# Reading a nanobody interface, substitution by substitution

The starting design is a nanobody that sits against a largely helical surface of a Mor transcription activator domain protein from Nitrosomonas. Every structure and binding effect described here is computed, and none is measured.

Target: MTHEIDQSLLPGILLEISELIGIKATLKLVAKYGGVRLYVPKTLRPDHDLVEIIGRESAEYMTDRFGGEVLEIPKATLANTALRNISIRQEYSFLSQRQLALKYQTTERHIRRILSGCDQNDNQMDLF

Starting nanobody: EVQLVESGGGLVQAGGSLRLSCVASGIISDDHLLAWYRQPPGNERDWVATIFYTYTVYADSVKGRFTVSRDNAKNTLYLQMNSLEPEDTATYYCWDQTRDIWGQGTLVTVSS

A model of the two together, with the target as the first chain:
Amino acid sequence: MTHEIDQSLLPGILLEISELIGIKATLKLVAKYGGVRLYVPKTLRPDHDLVEIIGRESAEYMTDRFGGEVLEIPKATLANTALRNISIRQEYSFLSQRQLALKYQTTERHIRRILSGCDQNDNQMDLF
Amino acid sequence: EVQLVESGGGLVQAGGSLRLSCVASGIISDDHLLAWYRQPPGNERDWVATIFYTYTVYADSVKGRFTVSRDNAKNTLYLQMNSLEPEDTATYYCWDQTRDIWGQGTLVTVSS
């Protein structure tokens, strides 16, 4: 049984949600449901709270992907790094790594780590 | 510890505008989820708007009329409220969701 505090997976759920409905709707979910378990219905009623929060189109994408599931929406205190990394990944489409480093007040090396999806695979660890 | 203080509330006629300010006693930065909430008289506190880096999101009831912004150099969060309606009457609170710190609130009354 997976523990509720498997926080290594929290950035993954927000990334997946943001790819589905975009960063703005994801921010609304964190604002309204941060720290709460969200049941995503299999059948979406127009008056469901999810529709009110993220809009009908986004809510339909959520039901198509997660219908019948319970999602753990991270609290804002746990979500900050993931949300920042999501925004960096999205903006890489039109900003250079240097521009991202300046905007997010970090280093180009750190931006490259975020963009590569760096994990515990050390095949590339410490080659530089 | 950081404290948040709202100001700018008051009495305004329907169709009018107000600008609320929320000044932090400490540093606020782009990676803080900062928000405005409001509590109408006798009702629960409702979400109004959130800002995170350059992203802003709004409740449907205020979209197009309200604008959230921030000035990190002044440690201040703003809410520009235009085309006010009597239903906007509430105590408005700022919230640093990342730190879980609330302001004391500022009352906005919109008269017809």
């Amino acid at each position: 049984m997976t523990h509720e505090i498997d926080q290594s997976l929290l950035p993954g759920i927000l990334l997946e949600i943001s790819e589905l409905i975009g960063i703005k709707a994801t921010l609304k979910l964190v604002a309204k449901y941060g720290g709460v378990r969200l049941y995503v219905p299999k059948t979406l009623r127009p008056d469901h709270d999810l529709v009110e929060i993220i809009g009908r189109e986004s809510a339909e994408y959520m039901t198509d992907r997660f219908g019948g599931e319970v999602l753990e929406i991270p609290k804002a205190t746990l979500a900050n790094t993931a949300l920042r990394n999501i925004s960096i990944r999205q903006e890489y489409s039109f900003l250079s790594q240097r521009q991202l480093a300046l905007k997010y007040q970090t280093t180009e090396r750190h931006i490259r780590r975020i963009l590569s999806g760096c994990d515990q695979n050390d095949n590339q660890m410490d080659l530089f | 510890e950081v404290q948040l203080v709202e100001s700018g509330g008051g009495l305004v006629q329907a169709g009018g505008s107000l600008r609320l300010s929320c000044v932090a006693s400490g540093i606020i930065s782009d990676d803080h989820l900062l928000a405005w909430y409001r509590q109408p008289p006798g009702n629960e506190r409702d979400w109004v708007a959130t800002i995170f880096y350059t992203y802003t999101v709004y409740a449907d009831s205020v979209k197009g009329r309200f604008t959230v912004s921030r000035d990190n150099a002044k440690n201040t969060l703003y809410l520009q409220m235009n085309s006010l309606e009597p239903e906007d009457t509430a105590t408005y609170y700022c919230w640093d969701q990342t730190r879980d710190i609330w302001g004391q609130g500022t009352l906005v009354t919109v008269s017809s």

Residues are numbered sequentially along each chain, without an antibody numbering scheme. The nanobody's CDR2 loop lays Phe52, Tyr53, Tyr55 and Val57 across the target's helices. Asp31 in CDR1 and Thr98 in CDR3 hydrogen-bond to target Asn80, while framework residues Tyr37 and Trp47 meet target Ala31.

## 1. Positions 53 and 55

Tyr53 rests on target Arg84 and Tyr104, while Tyr55 lies against target Ile23, Leu27 and Ser87 and hydrogen-bonds to Glu91. What happens with arginine in place of both tyrosines?

Prediction: The modelled interface deteriorates sharply, leaving no reliable pose. Positive charges probably suit neither target Arg84 nor the nonpolar patch at Ile23 and Leu27.

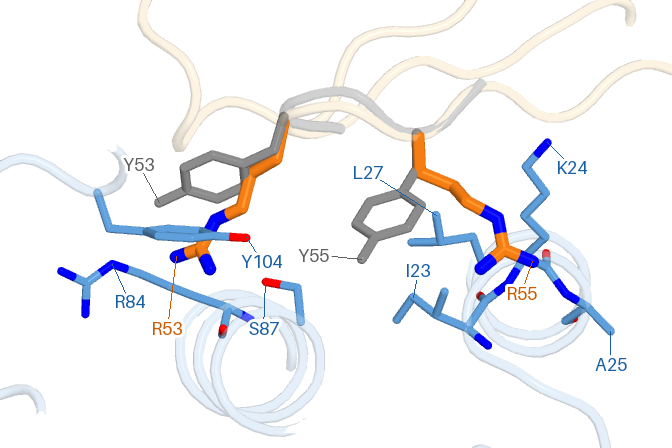
Arg53 and Arg55 overlaid on the earlier pose, with old side chains gray, new ones orange and target residues, including Leu27 and Arg84, blue. The close-ups each come from a single predicted structure, whose polar contacts are dashed; the discussion ignores those that don't recur across predictions.

## 2. Positions 52 and 97

Phe52 nestles against target Leu27, Leu83 and Arg84, and Gln97 in CDR3 meets target Ala76. What about glycine in place of Phe52 and lysine in place of Gln97?

Prediction: This pair is predicted to destabilize the complex severely, and no dependable pose emerges. Losing the ring may leave a cavity, though the added charge could also matter.

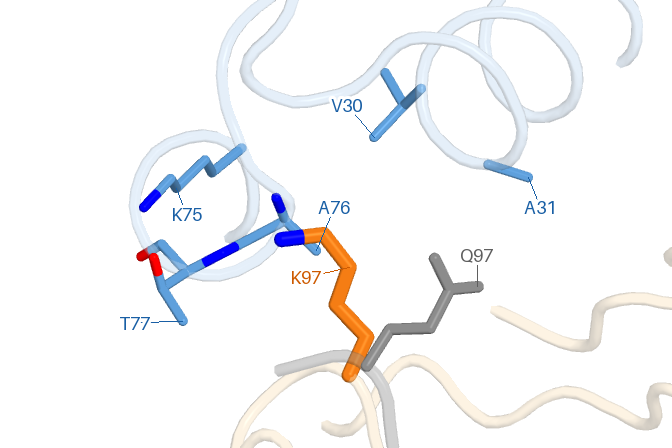
Lys97 overlaid on the earlier pose, near target Ala31, Lys75 and Ala76.

## 3. Positions 32, 53, 54 and 97

His32 grazes target Asn80, and Thr54 skims target Glu91 and Lys103. What follows from asparagine in place of His32, arginine in place of Tyr53, glycine in place of Thr54 and leucine in place of Gln97?

Prediction: Predicted affinity falls steeply, and the pose is uncertain. Arg53 facing target Arg84 is again a suspect, but four simultaneous substitutions obscure the cause.

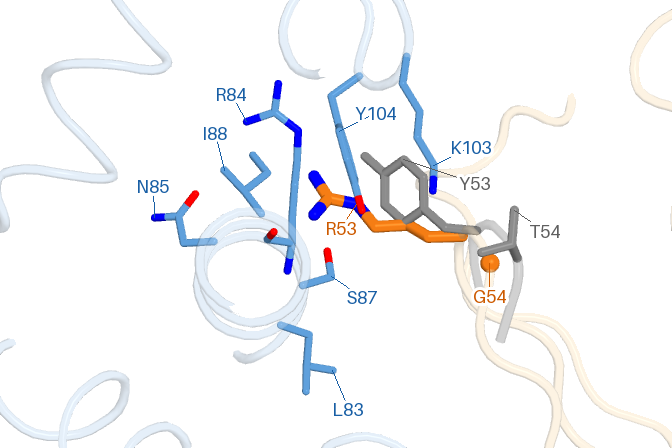
Arg53 and Gly54 overlaid on the earlier pose, near target Arg84, Lys103 and Tyr104.

## 4. Positions 31 and 52

Asp31 bonds through its backbone to target Asn80, and Phe52 covers two target leucines. How do proline in place of Asp31 and valine in place of Phe52 fare?

Prediction: The predicted effect is strongly negative, with no settled placement. Valine may be too small to replace the ring, and proline could distort the backbone.

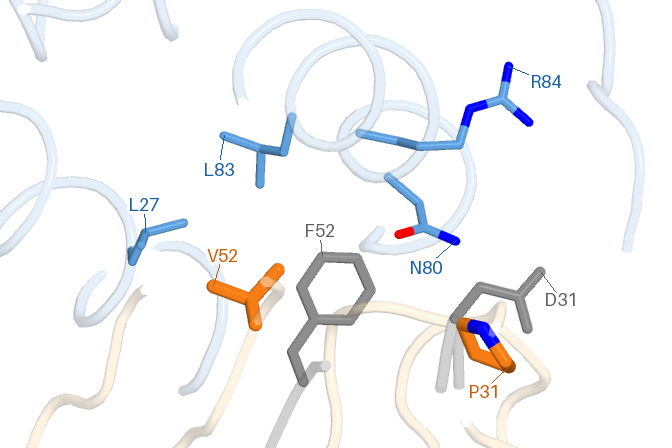
Pro31 and Val52 with target Leu27, Asn80, Leu83 and Arg84.

## 5. Positions 54 and 97

Thr54 only brushes the target, and Gln97 leans on target Ala76. What comes of glycine in place of Thr54 and leucine in place of Gln97?

Prediction: Predicted affinity rises, and this variant becomes the current lead. Leu97 settles against target Ala31, Gly54 makes no lasting contact, and nanobody Asp100 gains a salt bridge to target Lys75. Leucine plausibly suits this nonpolar spot, though neither substitution is tested alone. The loss in variant 3 now points toward Asn32 or Arg53.

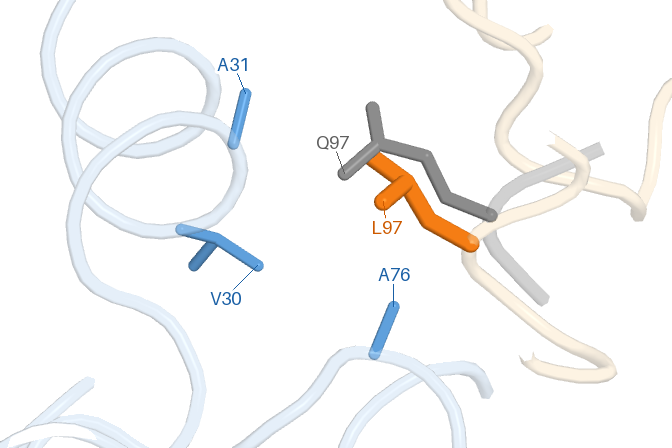
Leu97 with target Val30, Ala31 and Ala76.

## 6. Positions 33 and 55

Leu33 in CDR1 lightly touches target Leu27, Ala76, Asn80 and Leu83, while Tyr55 still bonds to target Glu91. What about isoleucine in place of Leu33 and glutamate in place of Tyr55?

Prediction: Predicted affinity decreases greatly, and no trustworthy pose remains. Glutamate probably sacrifices ring packing while repelling target Glu91.

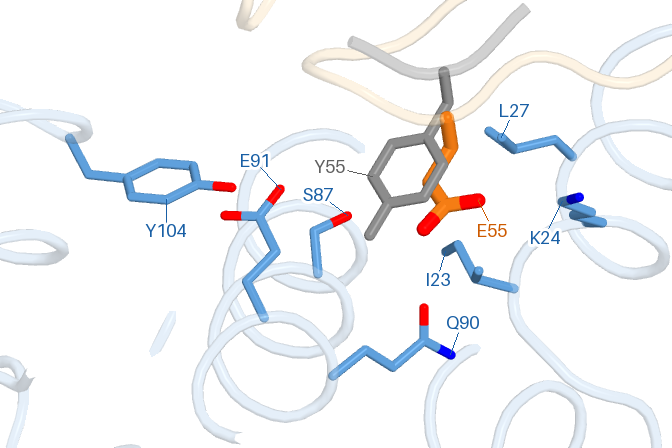
Glu55 with target Ile23, Leu27, Ser87 and Glu91.

## 7. Positions 33 and 55 again

Both Leu33 and Tyr55 border target Leu27. How does the complex respond to methionine in place of Leu33 and histidine in place of Tyr55?

Prediction: The modelled interface improves, and both substitutions join the current lead. Met33 fits against target Leu27, Val30, Ala31 and Ala76, perhaps because its flexible chain reaches where branched leucine cannot. His55 keeps a ring against target Ile23, Leu27 and Glu91 and hydrogen-bonds to Ser87. Either change could contribute.

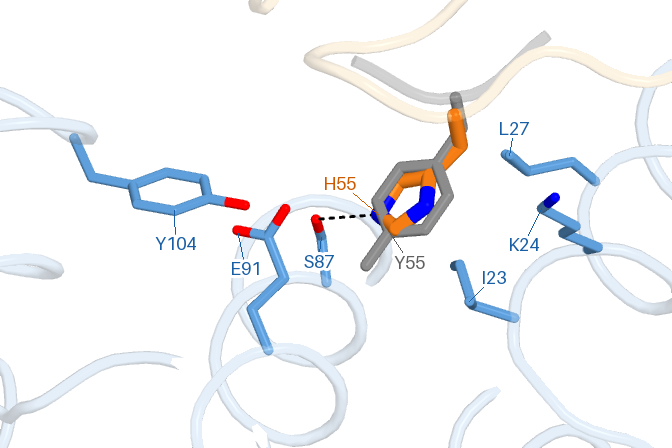
His55 with target Ile23, Leu27, Ser87 and Glu91.

## 8. Positions 31, 55, 98 and 100

Asp31 and Thr98 bond to target Asn80, His55 to target Ser87, and Asp100 to target Lys75. What happens with asparagine in place of Asp31, tryptophan in place of His55, leucine in place of Thr98 and tyrosine in place of Asp100?

Prediction: Predicted affinity falls sharply. Trp55 spreads as far as target Gln90, Leu98 meets target Asn80, and Tyr100 meets target Thr77. Yet the salt bridge and both hydrogen bonds to Asn80 vanish, and Met33 and Leu97 slip off target Ala31. The new packing apparently cannot repay those losses.

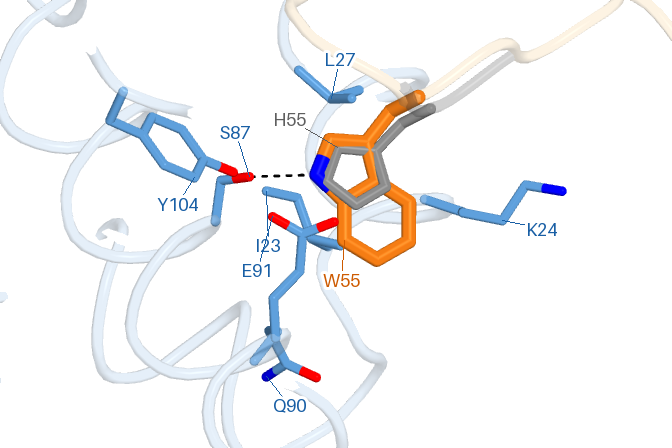
Trp55 with target Ile23, Leu27, Ser87 and Gln90.

## 9. Positions 30, 31, 54 and 58

Asp30 and Gly54 lack steady partners, Asp31 bonds to target Asn80, and Tyr58 grazes target Lys28. What about asparagine in place of Asp30, serine in place of both Asp31 and Gly54, and aspartate in place of Tyr58?

Prediction: This set is predicted to stabilize the complex, and all four substitutions carry forward. Ser54 hydrogen-bonds to target Glu91 and Lys103, a plausible but unisolated source of the gain. Ser31 keeps the backbone bond, Asn30 stays out of steady contact, and Asp58 still only grazes the target.

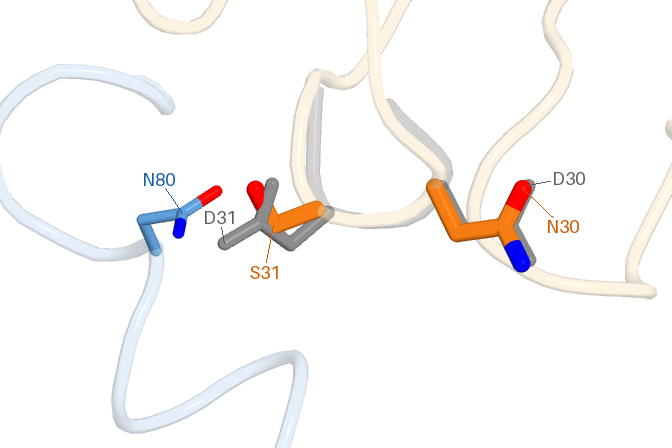
Asn30 and Ser31 with target Asn80.

## 10. Positions 33 and 54

Met33 lies among target Leu27, Val30, Ala31 and Ala76, and Ser54 links target Glu91 and Lys103. How do tryptophan in place of Met33 and tyrosine in place of Ser54 fare?

Prediction: The modelled interface deteriorates severely, without a credible pose. Either large ring may crowd its site.

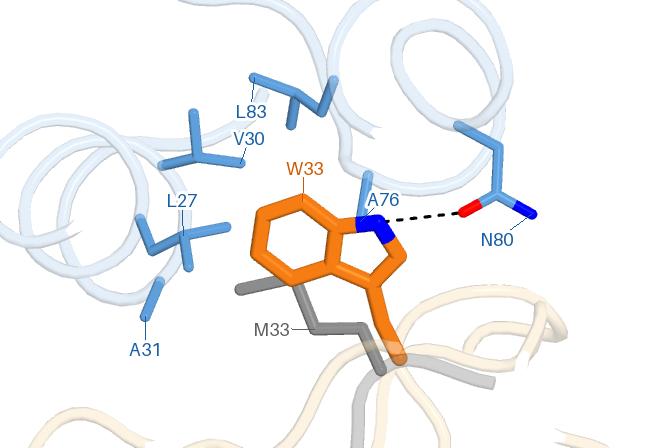
Trp33 with target Leu27, Val30, Ala31 and Ala76.

## 11. Positions 31, 54, 55 and 97

Ser31, Ser54 and His55 all hydrogen-bond to the target, and Leu97 touches target Ala31. What follows from aspartate in place of Ser31, glycine in place of Ser54, tyrosine in place of His55 and lysine in place of Leu97?

Prediction: The predicted effect is heavily negative, and the placement becomes unreliable. The first three residues coexist in variant 5, so suspicion falls on Lys97, which brings a positive charge to a nonpolar spot near target Lys75.

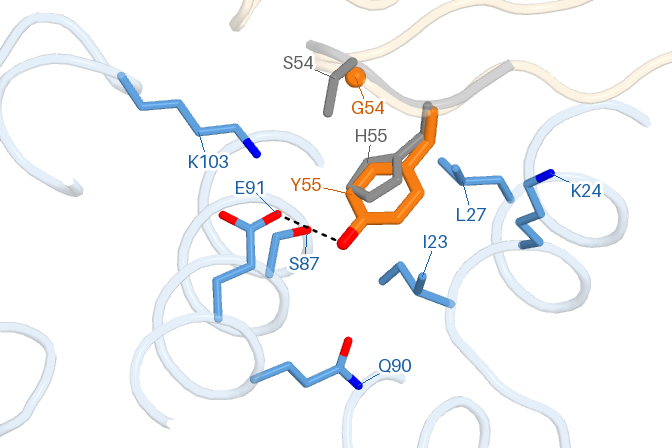
Gly54 and Tyr55 with target Leu27, Ser87, Glu91 and Lys103.

## 12. Positions 52 and 58

Phe52 presses on target Leu27, Leu83 and Arg84, while Asp58 skims target Lys28. What about threonine in place of Phe52 and proline in place of Asp58?

Prediction: Predicted affinity decreases steeply, and the pose is unresolved. Threonine probably leaves the leucines poorly covered, and proline may disturb the neighbouring backbone.

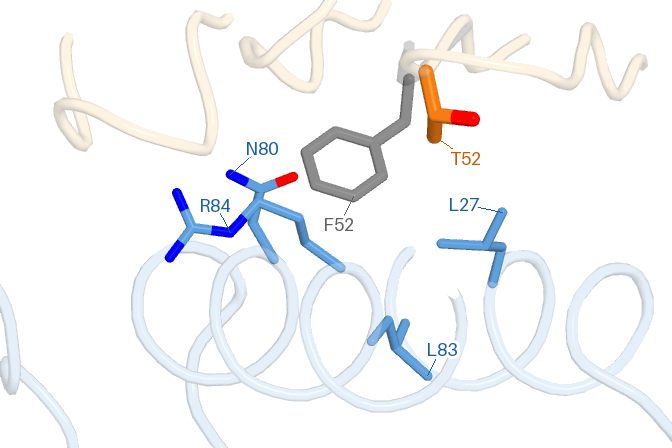
Thr52 with target Leu27, Leu83 and Arg84.

## 13. Positions 54 and 100

Ser54 bonds to target Glu91 and Lys103, and Asp100 pairs with target Lys75. What comes of isoleucine in place of Ser54 and glycine in place of Asp100?

Prediction: The pair is predicted to destabilize the complex greatly, leaving no convincing pose. Neither replacement offers a polar side chain, so both sets of bonds are presumably lost.

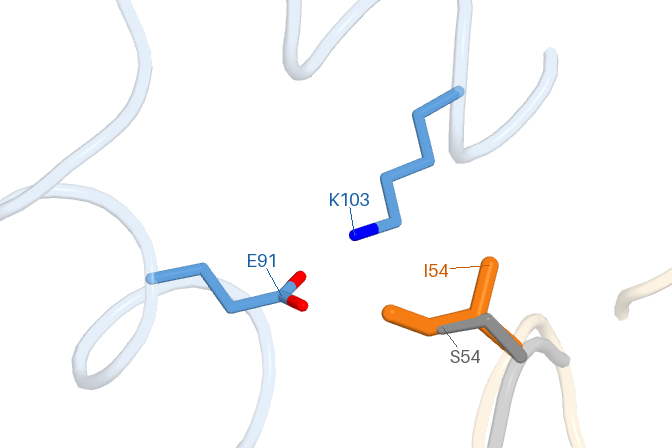
Ile54 with target Glu91 and Lys103.

## 14. Positions 56 and 57

Thr56 brushes target Lys24, and Val57 rests on target Lys24 and Lys28. What does isoleucine in place of each do?

Prediction: Predicted affinity falls. Ile56 remains peripheral, Ile57 additionally reaches target Leu27, and Phe52 gains target Asn80, but Met33 loses target Val30 and Ala31. Extra bulk may nudge the nanobody out of its closer fit.

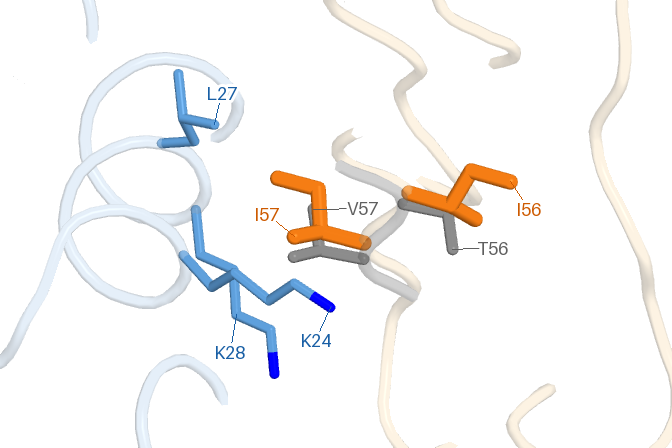
Ile56 and Ile57 with target Lys24, Leu27 and Lys28.

## 15. Positions 52 and 58 again

Phe52 touches target Arg84 as well as the two leucines, and Asp58 lies near target Lys28. How do aspartate in place of Phe52 and glutamate in place of Asp58 fare?

Prediction: The modelled interface deteriorates drastically, with no reliable arrangement. Any attraction to the arginine seems insufficient to offset placing a charge against leucines.

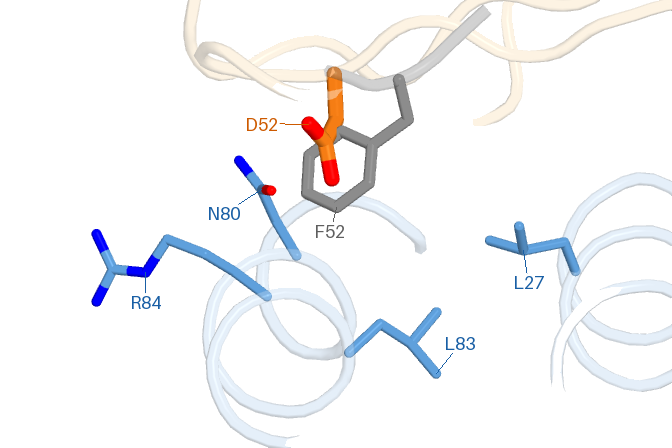
Asp52 with target Leu27, Leu83 and Arg84.

## 16. Positions 31, 52, 53 and 100

Ser31 bonds to target Asn80, Phe52 and Tyr53 share target Arg84, and Asp100 pairs with target Lys75. What about phenylalanine in place of Ser31, serine in place of Phe52, isoleucine in place of Tyr53 and asparagine in place of Asp100?

Prediction: The predicted effect is strongly negative, and the pose is doubtful. Removing two CDR2 rings and the salt bridge's negative charge probably strips away too much.

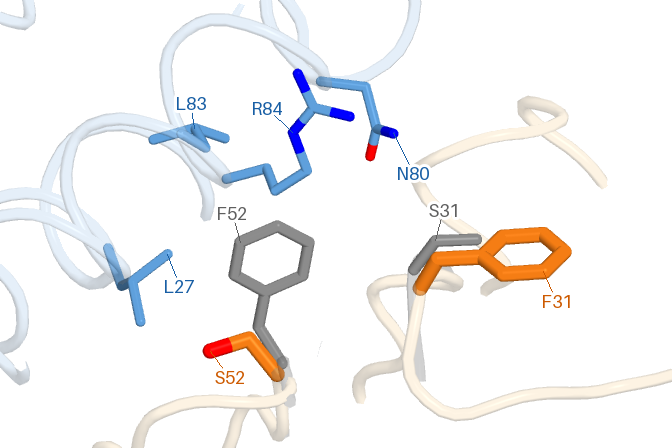
Phe31 and Ser52 overlaid on the earlier pose, near target Leu27, Asn80 and Leu83.

## 17. Positions 33 and 97

Met33 and Leu97 both lean on target Ala31. What happens with leucine in place of Met33 and asparagine in place of Leu97?

Prediction: Predicted affinity decreases sharply. Leu33 only skims target Leu27 and Leu83, Asn97 hydrogen-bonds to the backbone of target Ala76, and Phe52 picks up target Asn80. These additions apparently cannot replace the nonpolar packing around target Ala31.

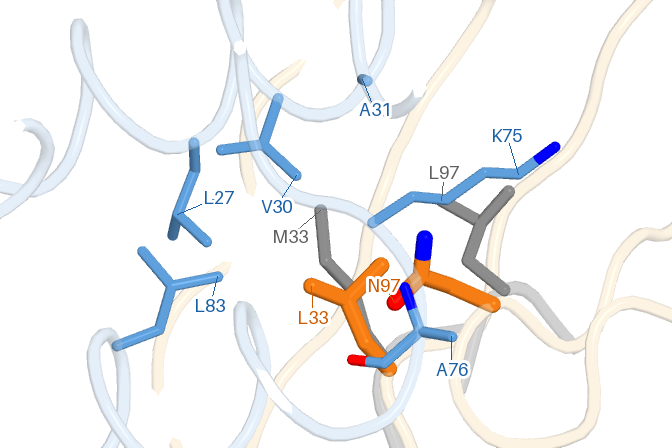
Leu33 and Asn97 with target Leu27, Ala31 and Ala76.

## 18. Positions 53 and 55 again

Tyr53 rests on target Arg84 and Tyr104, and His55 bonds to target Ser87. What about phenylalanine in place of Tyr53 and tyrosine in place of His55?

Prediction: The predicted effect is negative. Phe53 keeps the same partners, while Tyr55 packs much as histidine does but bonds to target Glu91 instead. These contacts do not clearly explain the loss.

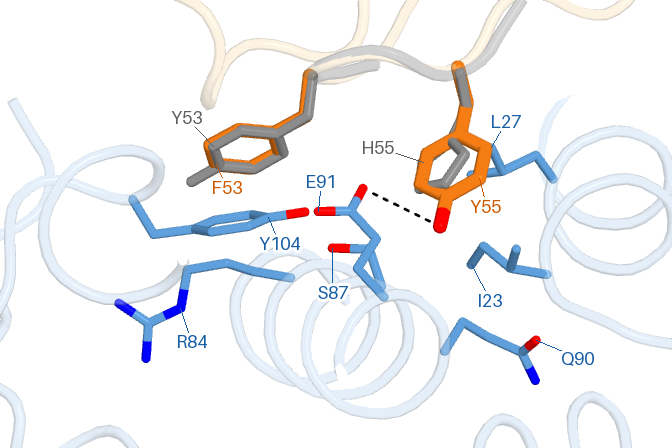
Phe53 and Tyr55 with target Arg84, Ser87, Glu91 and Tyr104.

## What this target wants from a binder

The best design is variant 9, with predicted affinity far above that of the start. It carries Asn30, Ser31, Met33, Ser54, His55, Asp58 and Leu97, and its interface is modelled with confidence.

Final nanobody: EVQLVESGGGLVQAGGSLRLSCVASGIISNSHMLAWYRQPPGNERDWVATIFYSHTVDADSVKGRFTVSRDNAKNTLYLQMNSLEPEDTATYYCWDLTRDIWGQGTLVTVSS

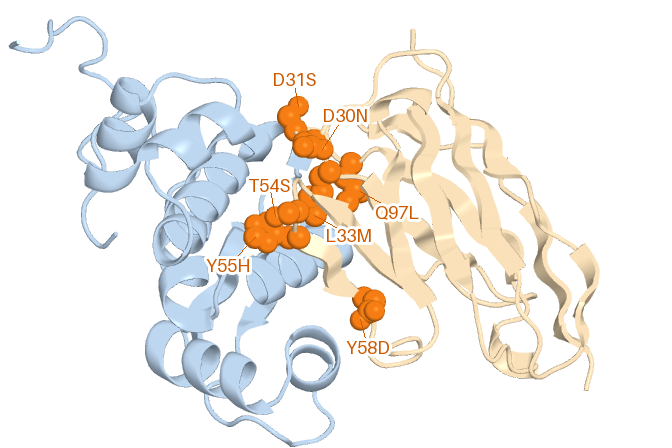
The final complex, with the target pale blue, the nanobody pale orange and side chains that differ from the start as orange spheres.

The predictions favor rings in CDR2: phenylalanine at 52 against target Leu27 and Leu83, tyrosine at 53 against target Arg84 and Tyr104, and histidine at 55 beside target Ile23 and Ser87. They also favor nonpolar Met33 and Leu97 around target Ala31, alongside framework Tyr37 and Trp47.

Around this core, the preferred contacts are polar. Small Ser54 bonds to target Glu91 and Lys103, Thr98 and the backbone at 31 hold target Asn80, and Asp100 and Asp46 pair with target Lys75 and Lys32, respectively.

The predictions argue against shrinking Phe52, putting charges at 52, 53, 55 or 97, adding bulk at 33, 54 or 57, and trading the polar bonds for more packing. Because every variant combines substitutions, each of these preferences remains an inference.